Mutating an antibody Fv against an O-methyltransferase dimerisation domain

The target is a plant O-methyltransferase dimerisation domain-containing protein from Actinomycetes, with this sequence: MTFNLQATRDVVEIITGGWRAQALYTAVKLGLPDHVEAGRTTRSELAESAGVNEEGIQRLMRLLVAMGVFEGNGSTGYRNTEVSAALLDGPSPCATCACSTARSSTPPGDTPTTP

The starting Fv has these heavy (HC) and light (LC) chains: VH: EVKLEESGGGLVQPGGSMKLSCAASGFTFSIKDFDWVRQSPEKGLEWVAEIYAPDDGSAIHYAESVKGRFTVSRDDSKSSVYLQMNSLRAEDTGIYYCSGNDEKYWGQGTLVTVSA VL: QVVLTQSPGIMSASPGEKVTITCSASSSVERLYWFQQKPGTSPKLWIYSASNLRSGVPARFRGSGSGTSYSLTISRMEAEDAATYYCQQRYRGLRTFGGGTKLEIK

Backbone model:
Amino acid sequence: MTFNLQATRDVVEIITGGWRAQALYTAVKLGLPDHVEAGRTTRSELAESAGVNEEGIQRLMRLLVAMGVFEGNGSTGYRNTEVSAALLDGPSPCATCACSTARSSTPPGDTPTTP
Amino acid sequence: EVKLEESGGGLVQPGGSMKLSCAASGFTFSIKDFDWVRQSPEKGLEWVAEIYAPDDGSAIHYAESVKGRFTVSRDDSKSSVYLQMNSLRAEDTGIYYCSGNDEKYWGQGTLVTVSA
Amino acid sequence: QVVLTQSPGIMSASPGEKVTITCSASSSVERLYWFQQKPGTSPKLWIYSASNLRSGVPARFRGSGSGTSYSLTISRMEAEDAATYYCQQRYRGLRTFGGGTKLEIK
């Protein structure tokens, strides 16, 4: 039985791709890019407008900022990037695609409403 | 239930110092921003200072009228916010509110009177 | 520094009457908020980011505007709406309140 660090990293990257897709799905499901575009940008404003608790928003947005989906922070407000702007509801095929991919390939699990 | 409770107000002479405290409960203190707002009959509501959550860099901002004289701080282990007021002037008289979580929650206020 | 001018300073309205309170900024503002305050109580956040009602605010309230001109509208005045209303702007951590509009019921 041979341990291979590169193969292990490759497996971890495949597995964590599912969790990153799930985070993106949750952002689209909660309408976070649309809330940010409409000027609801702080942690408390997003929590109120999305109907979820602030601790959940904090955790989700930290992950999405680390993934490059959003910029900023909960105090001064988050901003859309080109990535999250591609997920704006209605005219964006990327928002539809992100939801379809996450539902079919990622186990349900993480929501910002559960700390 | 969220509660903010200010304390430390009272009468002080011009040029004097005073420290206000704001005790917070009912939410996760470490991820909240806080600010101080004062109110007088002459000026209405006037924002004084703010302090951000540590995860957001603990940035501090002051109104121009109080820069260099007032210092805001927080102690997350005590779930408390403080306002140190030095070189007090008559125009600093008013009710001082602690406000938190993007100004969604407000305390009852504490009266500060600066008079000879 | 941005100056917010509220108009009118004081007004009265009969029950059921439409009420409009305005907030004018000396320069374009990034984010505009409204607060309600009743005598003997602390202010309450009422409308955030120009047009979003805080949870629990009655649907008869509406916020609108952009740039330098903002308004708070009550479609049908009720006795409980009598209060002083303040607009607030935020810019990079700095905050400025308007002078307030005292709304009384006839």
């Amino acid at each position: 039985m041979t341990f291979n660090l590169q193969a292990t990293r490759d497996v971890v990257e495949i597995i964590t791709g599912g969790w990153r897709a799930q985070a993106l799905y949750t952002a689209v499901k909660l309408g976070l890019p649309d809330h940010v575009e409409a000027g609801r940008t702080t942690r408390s404003e997003l929590a109120e407008s999305a109907g979820v608790n602030e601790e959940g928003i904090q955790r989700l947005m930290r992950l999405l900022v680390a993934m490059g989906v959003f910029e900023g922070n909960g105090s001064t407000g988050y901003r859309n990037t080109e990535v999250s702007a591609a997920l704006l509801d209605g005219p964006s095929p990327c928002a539809t695609c992100a939801c379809s991919t996450a539902r079919s390939s990622t186990p349900p699990g993480d929501t910002p409403t559960t700390p | 239930e969220v509660k903010l409770e200010e304390s430390g107000g009272g009468l002080v002479q011009p040029g004097g110092s005073m420290k206000l405290s704001c005790a917070a409960s009912g939410f996760t203190f470490s991820i909240k921003d806080f600010d101080w707002v004062r109110q007088s009959p002459e000026k209405g509501l006037e924002w004084v200072a703010e302090i951000y959550a540590p995860d957001d860099g603990s940035a501090i901002h002051y109104a121009e009228s109080v820069k260099g004289r007032f210092t805001v701080s927080r102690d997350d282990s005590k779930s408390s916010v403080y306002l140190q007021m030095n070189s007090l002037r008559a125009e600093d008289t008013g009710i001082y509110y602690c406000s938190g979580n993007d100004e969604k929650y407000w305390g009852q206020g504490t009266l500060v009177t600066v008079s000879a | 520094q941005v100056v917010l001018t509220q108009s009118p300073g004081i007004m009265s309205a009969s029950p059921g009457e439409k009420v409009t309170i305005t907030c004018s900024a000396s320069s374009s503002v990034e984010r505009l908020y409204w607060f309600q305050q009743k005598p003997g109580t602390s202010p309450k956040l009422w409308i955030y980011s120009a047009s979003n009602l805080r949870s629990g605010v009655p649907a008869r309230f509406r916020g609108s505007g952009s740039g330098t001109s903002y308004s708070l509208t009550i479609s049908r005045m009720e006795a409980e709406d009598a209060a002083t209303y303040y607009c607030q702007q935020r810019y990079r951590g700095l905050r400025t309140f308007g002078g307030g509009t005292k709304l009384e019921i006839k």

Numbering runs sequentially along each chain, not by an antibody scheme, and residues without an HC or LC label belong to the target. The site includes a helical stretch with R43, S44, E45 and E48, another with E54, E55, Q58 and R62, and loops spanning G39 to T42 and N73 to G77. All structures and outcomes here come from computation, with no assay behind them. Each trial is built on and compared with the incumbent, the best design so far.

Trial 1 changes HC T to I at position 28, in CDR-H1. If the binder takes on this mutation, its engagement with the target will likely be impaired. A hydroxyl gives way to a purely hydrophobic side chain, but neither the starting design nor the variant docks convincingly, so no contact can be blamed.

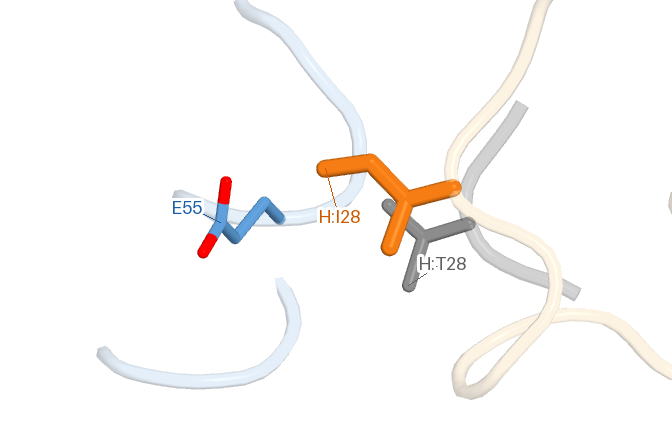
HC T to I at position 28 near target E55, with the old side chain gray, the new one orange and target residues blue. Each close-up shows one of several predicted models, with close polar atoms joined by dashes; a bond that most other predictions lack is treated as absent in the text.

Trial 2 combines HC N to Y at position 101, in CDR-H3, with LC Y to R at position 48, in the framework. Adding the pair should make predicted binding weaker. One mutation adds an aromatic ring and the other trades a ring for a positive charge. The placement remains uncertain, and their effects cannot be separated.

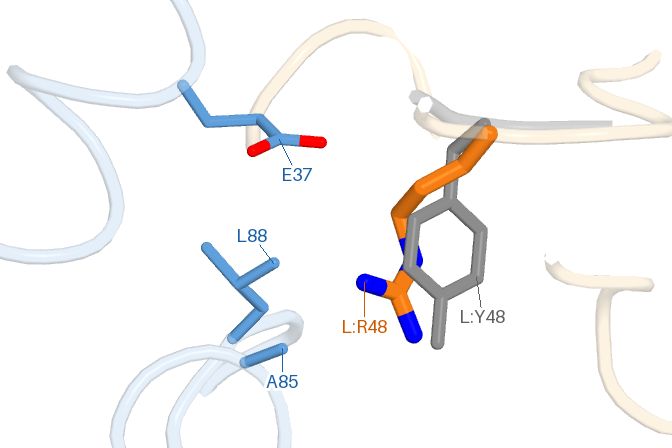
LC Y to R at position 48, with the old binder laid onto the new pose and target E37, A85 and L88 drawn.

Trial 3 changes LC S to Y at position 55, in CDR-L2. Set against the incumbent, the variant is predicted to be the inferior binder. Tyrosine is much bulkier than serine, but without a reliable model of either complex the cause stays open.

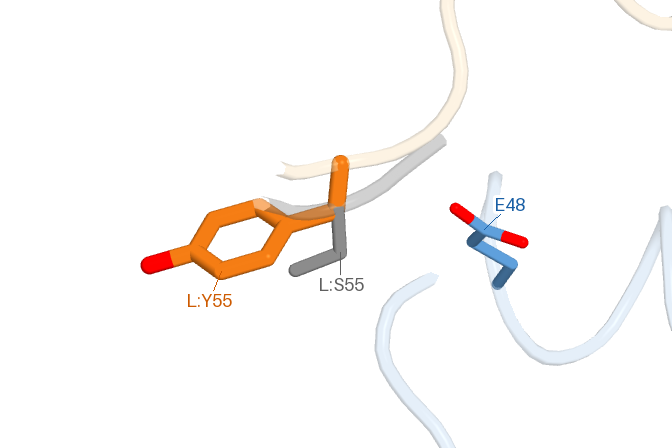
LC S to Y at position 55, beside target E48.

Trial 4 makes two HC mutations, K to R at position 32 in CDR-H1 and Y to Q at position 52 in CDR-H2. Should the binder carry both, its predicted affinity rises. A well-defined complex now appears. HC R32 lies against E54 and forms salt bridges with E54 and E55, a natural job for a guanidinium group, while HC Q52 rests on S75. This trial cannot apportion the credit, and both mutations enter the incumbent.

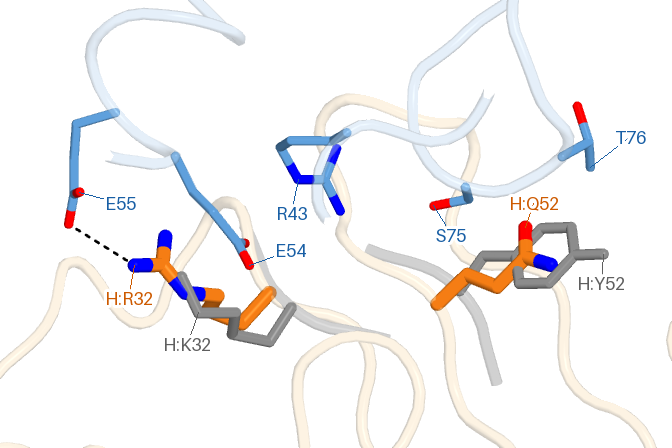
HC K to R at position 32 and Y to Q at position 52, with target R43, E54, E55, S75 and T76.

Trial 5 changes LC N to S at position 52, in CDR-L2. What this does to modelled binding is improve it. The asparagine hydrogen bonds to R40 and packs against it, whereas the serine keeps only the hydrogen bond. A smaller polar group may fit more easily beside the arginine, though the contacts alone do not account for the gain. The serine is kept.

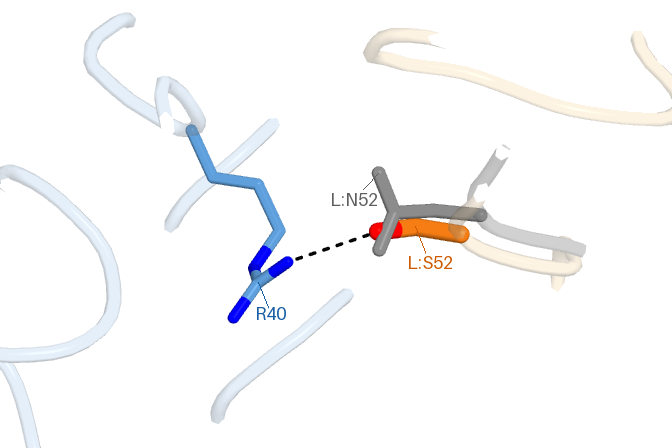
LC N to S at position 52, beside target R40.

Trial 6 pairs HC D to Y at position 56, in CDR-H2, with HC K to S at position 104, in CDR-H3. The predicted interaction loses a great deal of strength against the incumbent, and the variant no longer has a dependable binding mode. In the incumbent, HC D56 forms a salt bridge with R43, packs against N73 and S75, and hydrogen bonds to both the backbone and side chain of S75. HC K104 bridges E48 and E54. Two complementary charges vanish together, so either or both could be responsible.

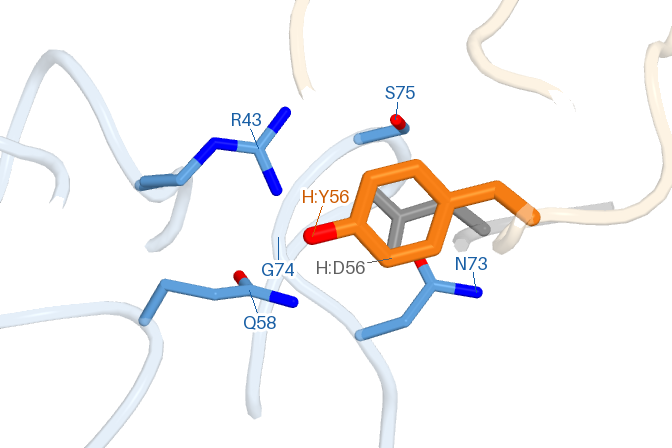
HC D to Y at position 56, with the variant laid onto the earlier design's pose and target R43, Q58, N73, G74 and S75 drawn.

Trial 7 changes HC A to I at position 53 and HC D to E at position 55, both in CDR-H2. With these mutations, engagement will likely be enhanced. HC E55 retains the aspartate's salt bridge to R62 and adds a hydrogen bond to Q58, plausibly through its extra reach. HC I53, like the alanine, only grazes R43 and S75, and now brushes Q58 too. Nearby, HC I31 gains packing against E54. Neither mutation is tested alone, and both are carried forward.

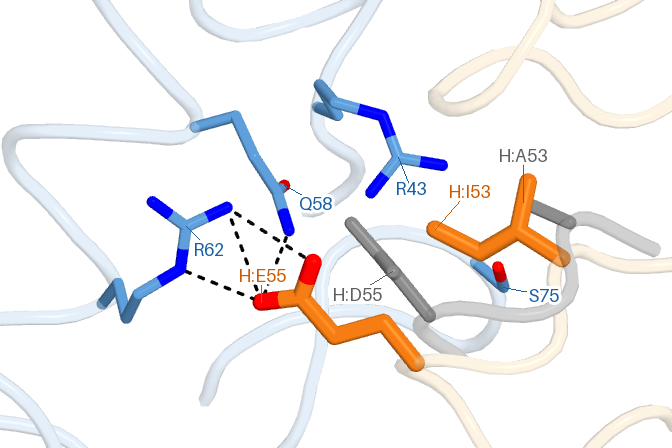
HC A to I at position 53 and D to E at position 55, with target R43, Q58, R62 and S75.

Trial 8 changes HC D to H at position 56. Adding this mutation should make predicted binding much weaker. The aspartate's network with R43, N73 and S75 gives way to a complex that cannot be placed with confidence. Histidine, like the tyrosine of trial 6, is larger and lacks the negative charge. Since this mutation stands alone, it argues that a compact carboxylate here is central to the interface.

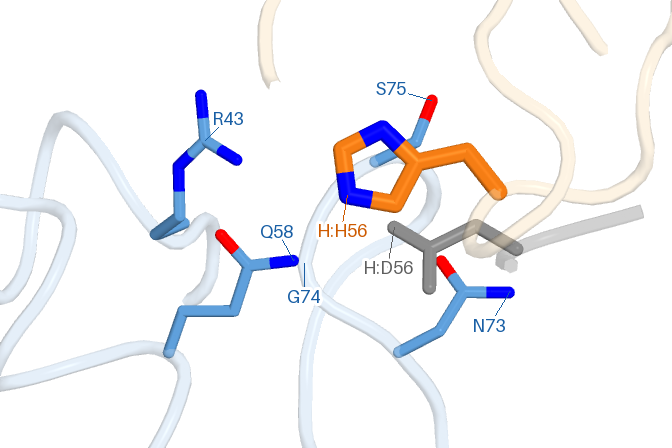
HC D to H at position 56, with target R43, Q58, N73, G74 and S75.

Trial 9 changes HC Q to Y at position 52, restoring the starting residue. Compared with the incumbent, its computed binding is inferior. Glutamine packs against S75, and tyrosine against both S75 and T76, so the wider contact does not help. Perhaps this polar loop accommodates a flexible amide better than a rigid ring. The result suggests that the glutamine contributed to the gain in trial 4.

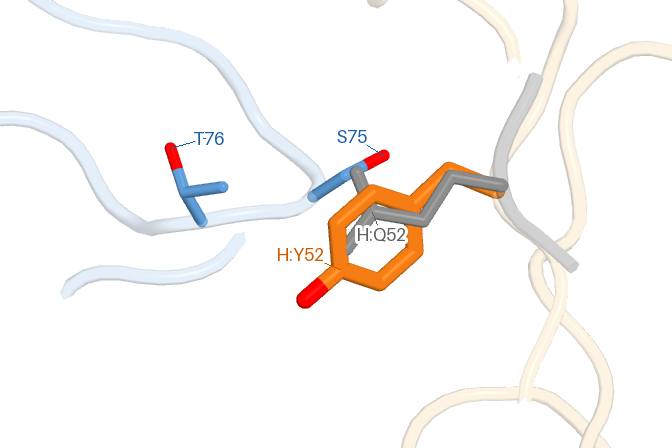
HC Q to Y at position 52, against target S75 and T76.

Trial 10 changes HC N to S at position 101. Should the binder carry it, its affinity is expected to rise. Serine preserves the hydrogen bond to E54 but gives up the asparagine's packing there, and LC R31 loses a hydrogen bond to the T76 backbone. Those losses do not explain an improvement, although a small hydroxyl may serve E54 with less crowding. HC S101 joins the incumbent.

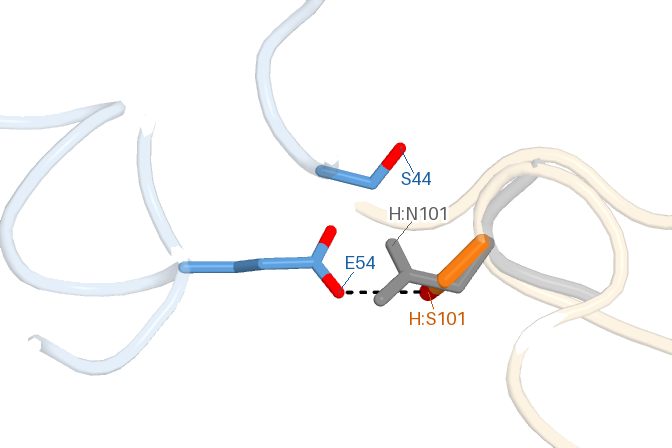
HC N to S at position 101, with target S44 and E54.

Trial 11 changes HC I to E at position 31, in CDR-H1. Its effect on predicted binding is to reduce it. The backbone hydrogen bond to R43 survives, but the isoleucine's packing against E54, E55 and Q58 is gone, and the new carboxylate sits close to the target's E55. Lost packing and charge repulsion probably both count.

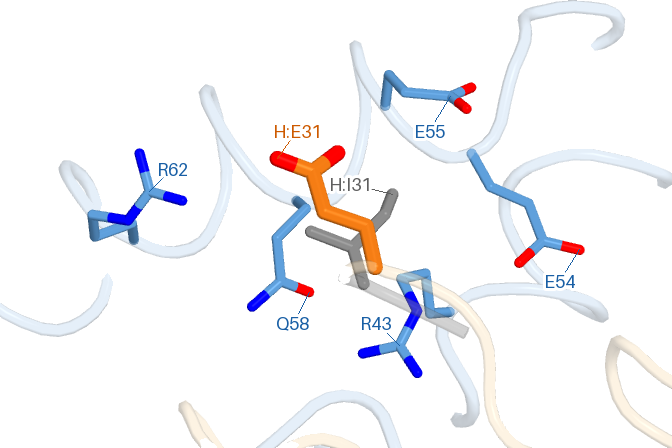
HC I to E at position 31, with target R43, E54, E55, Q58 and R62.

Trial 12 changes LC R to A at position 54, in CDR-L2. The modelled interaction keeps about the strength of the incumbent. Both residues make only glancing contact with E48, so the arginine seems to gain little from the nearby acid. HC K104 also loses its salt bridge to E54 without evident cost. The incumbent stays.

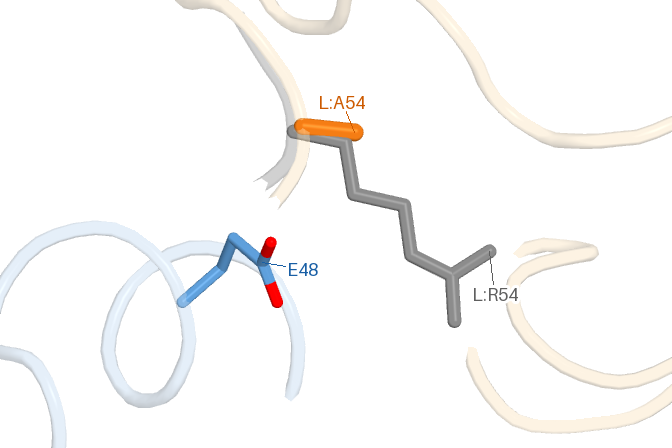
LC R to A at position 54, near target E48.

Trial 13 combines LC R to A at position 54 with LC Y to T at position 91, in CDR-L3. If the binder takes on both, its engagement will likely be preserved. LC A54 again just skims E48, and neither residue at LC position 91 holds a lasting target contact. HC K104 again lets go of E54, while LC S55 gains a hydrogen bond to E48. Neither mutation is adopted.

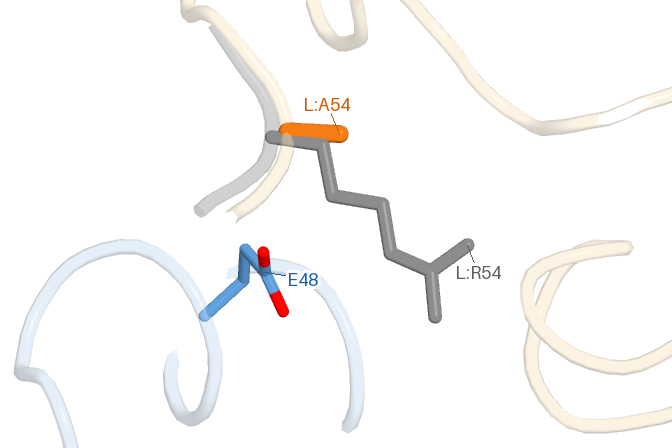
LC R to A at position 54, from the double variant, near target E48.

Trial 14 makes LC Y to T at position 91 on its own. Adding it should leave predicted binding essentially no different. Neither side chain consistently reaches the target, which fits the indifference to losing the ring. The tyrosine remains.

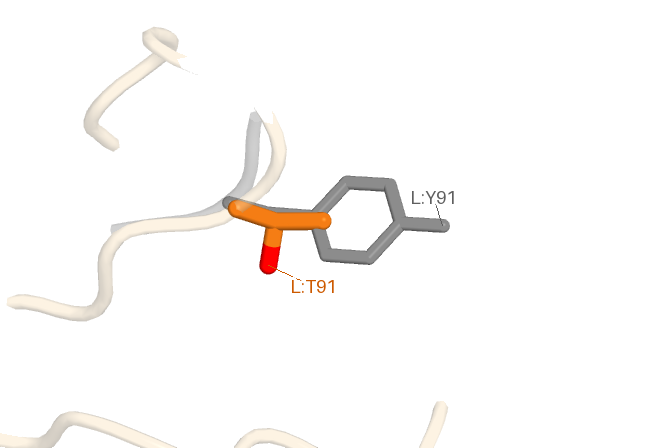
LC Y to T at position 91, with no target residue close enough to be drawn.

Trial 15 changes HC R to K at position 32 and LC R to K at position 31, the latter in CDR-L1. Set against the incumbent, the variant's predicted binding is about the same. HC K32 reproduces the arginine's packing on E54 and its salt bridges to E54 and E55. LC K31 keeps the hydrogen bond to T41 and the salt bridge to E45, adding packing on E45 and a hydrogen bond to the G39 backbone. Elsewhere, HC K104 gains a hydrogen bond to the S44 backbone and HC I31 loses its packing on Q58. Either basic residue appears to serve at these positions, and the arginines stay.

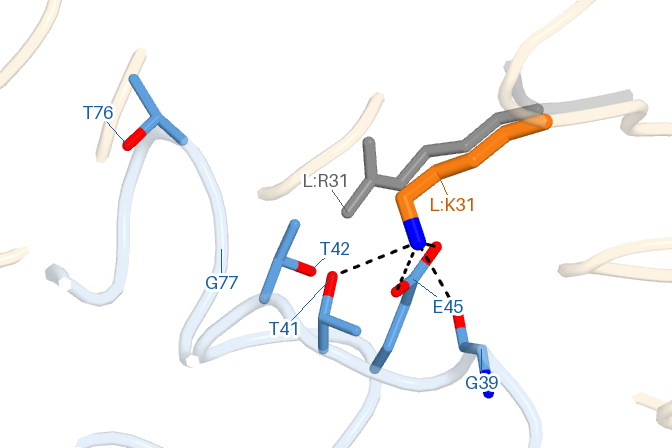
LC R to K at position 31, with target G39, T41, T42, E45, T76 and G77.

Trial 16 pairs HC D to H at position 33, in CDR-H1, with LC R to Y at position 31. Should the binder carry both, its predicted affinity falls sharply. HC D33 forms a salt bridge with R43 and both packs against and hydrogen bonds to S75, whereas histidine makes only faint contact with either. LC Y31 keeps the hydrogen bond to T41 but loses the salt bridge to E45. HC K104 again picks up the S44 backbone. The damage at HC position 33 recalls trial 8, but with two salt bridges gone, the blame cannot be assigned to one.

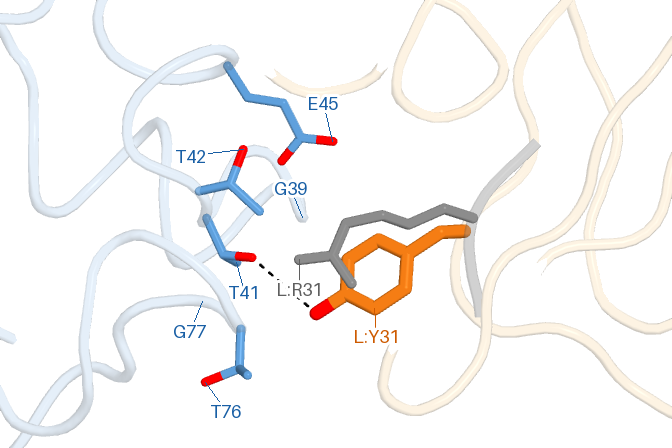
LC R to Y at position 31, with target G39, T41, T42, E45, T76 and G77.

Trial 17 changes LC R to N at position 31. What it does to computed binding is essentially nothing. Asparagine replaces the salt bridge to E45 with a hydrogen bond and drops the one to T41, while HC K104 once more gains the S44 backbone. A positive charge therefore seems dispensable here. That points toward HC D33 as the costlier loss in trial 16, although the bulk of LC Y31 is never tested alone. The incumbent is unchanged.

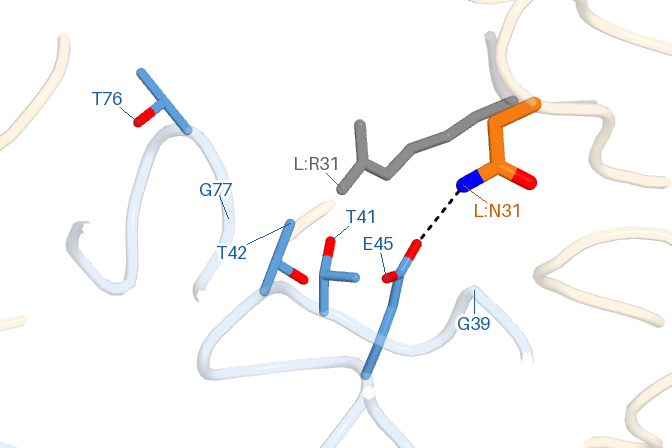
LC R to N at position 31, with target G39, T41, T42, E45, T76 and G77.

The best design overall is the one from trial 10, with a confidently modelled interface and predicted binding far better than that of the start. It carries HC R32, Q52, I53, E55 and S101, together with LC S52.

Its sequences are: VH: EVKLEESGGGLVQPGGSMKLSCAASGFTFSIRDFDWVRQSPEKGLEWVAEIQIPEDGSAIHYAESVKGRFTVSRDDSKSSVYLQMNSLRAEDTGIYYCSGSDEKYWGQGTLVTVSA VL: QVVLTQSPGIMSASPGEKVTITCSASSSVERLYWFQQKPGTSPKLWIYSASSLRSGVPARFRGSGSGTSYSLTISRMEAEDAATYYCQQRYRGLRTFGGGTKLEIK

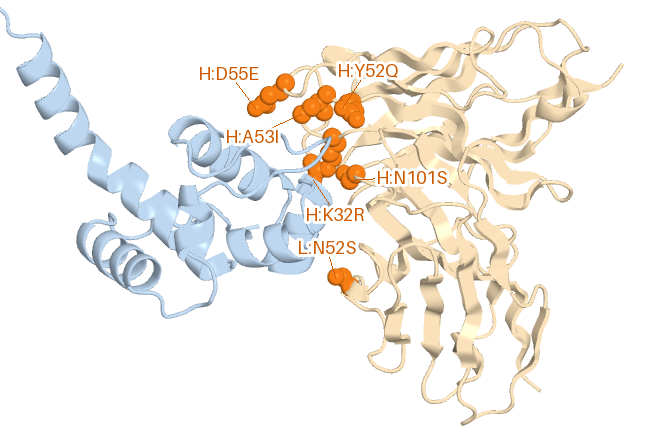
The whole final complex, with the target pale blue, the binder pale orange and the side chains that differ from the start as orange spheres.

What the predictions favor against this target is a binder that matches its charges patch by patch. Around R43 and S75 they favor short acidic side chains, most clearly HC D56 and probably HC D33, with glutamine preferred to tyrosine at HC position 52. HC E55 suits Q58 and R62, though its benefit is seen only together with HC I53. The acidic E54 and E55 pair is best met by arginine or lysine at HC position 32, hydrophobic packing from HC I31 and a small hydrogen bond donor at HC position 101. HC T28 also hydrogen bonds to the target's E55, and HC K104 bridges E48 and E54, although its link to E54 appears expendable.

Along the stretch from R40 to S49, the model uses mostly polar and aromatic groups. HC D102 hydrogen bonds to T42 and S44 despite lying near the like charge of E45, LC Y33 and LC S49 hydrogen bond to E45, and LC Y48 packs against R40, E45 and E48. Serine is favored over asparagine at LC position 52, even though its bond to R40 is not evident in the final model. LC position 31 accepts arginine, lysine or asparagine, and LC positions 54 and 91 tolerate the smaller residues tried. The things to avoid are rings in place of the aspartates facing R43, an acid at HC position 31, and the assumption that a larger side chain with more contacts will improve predicted binding.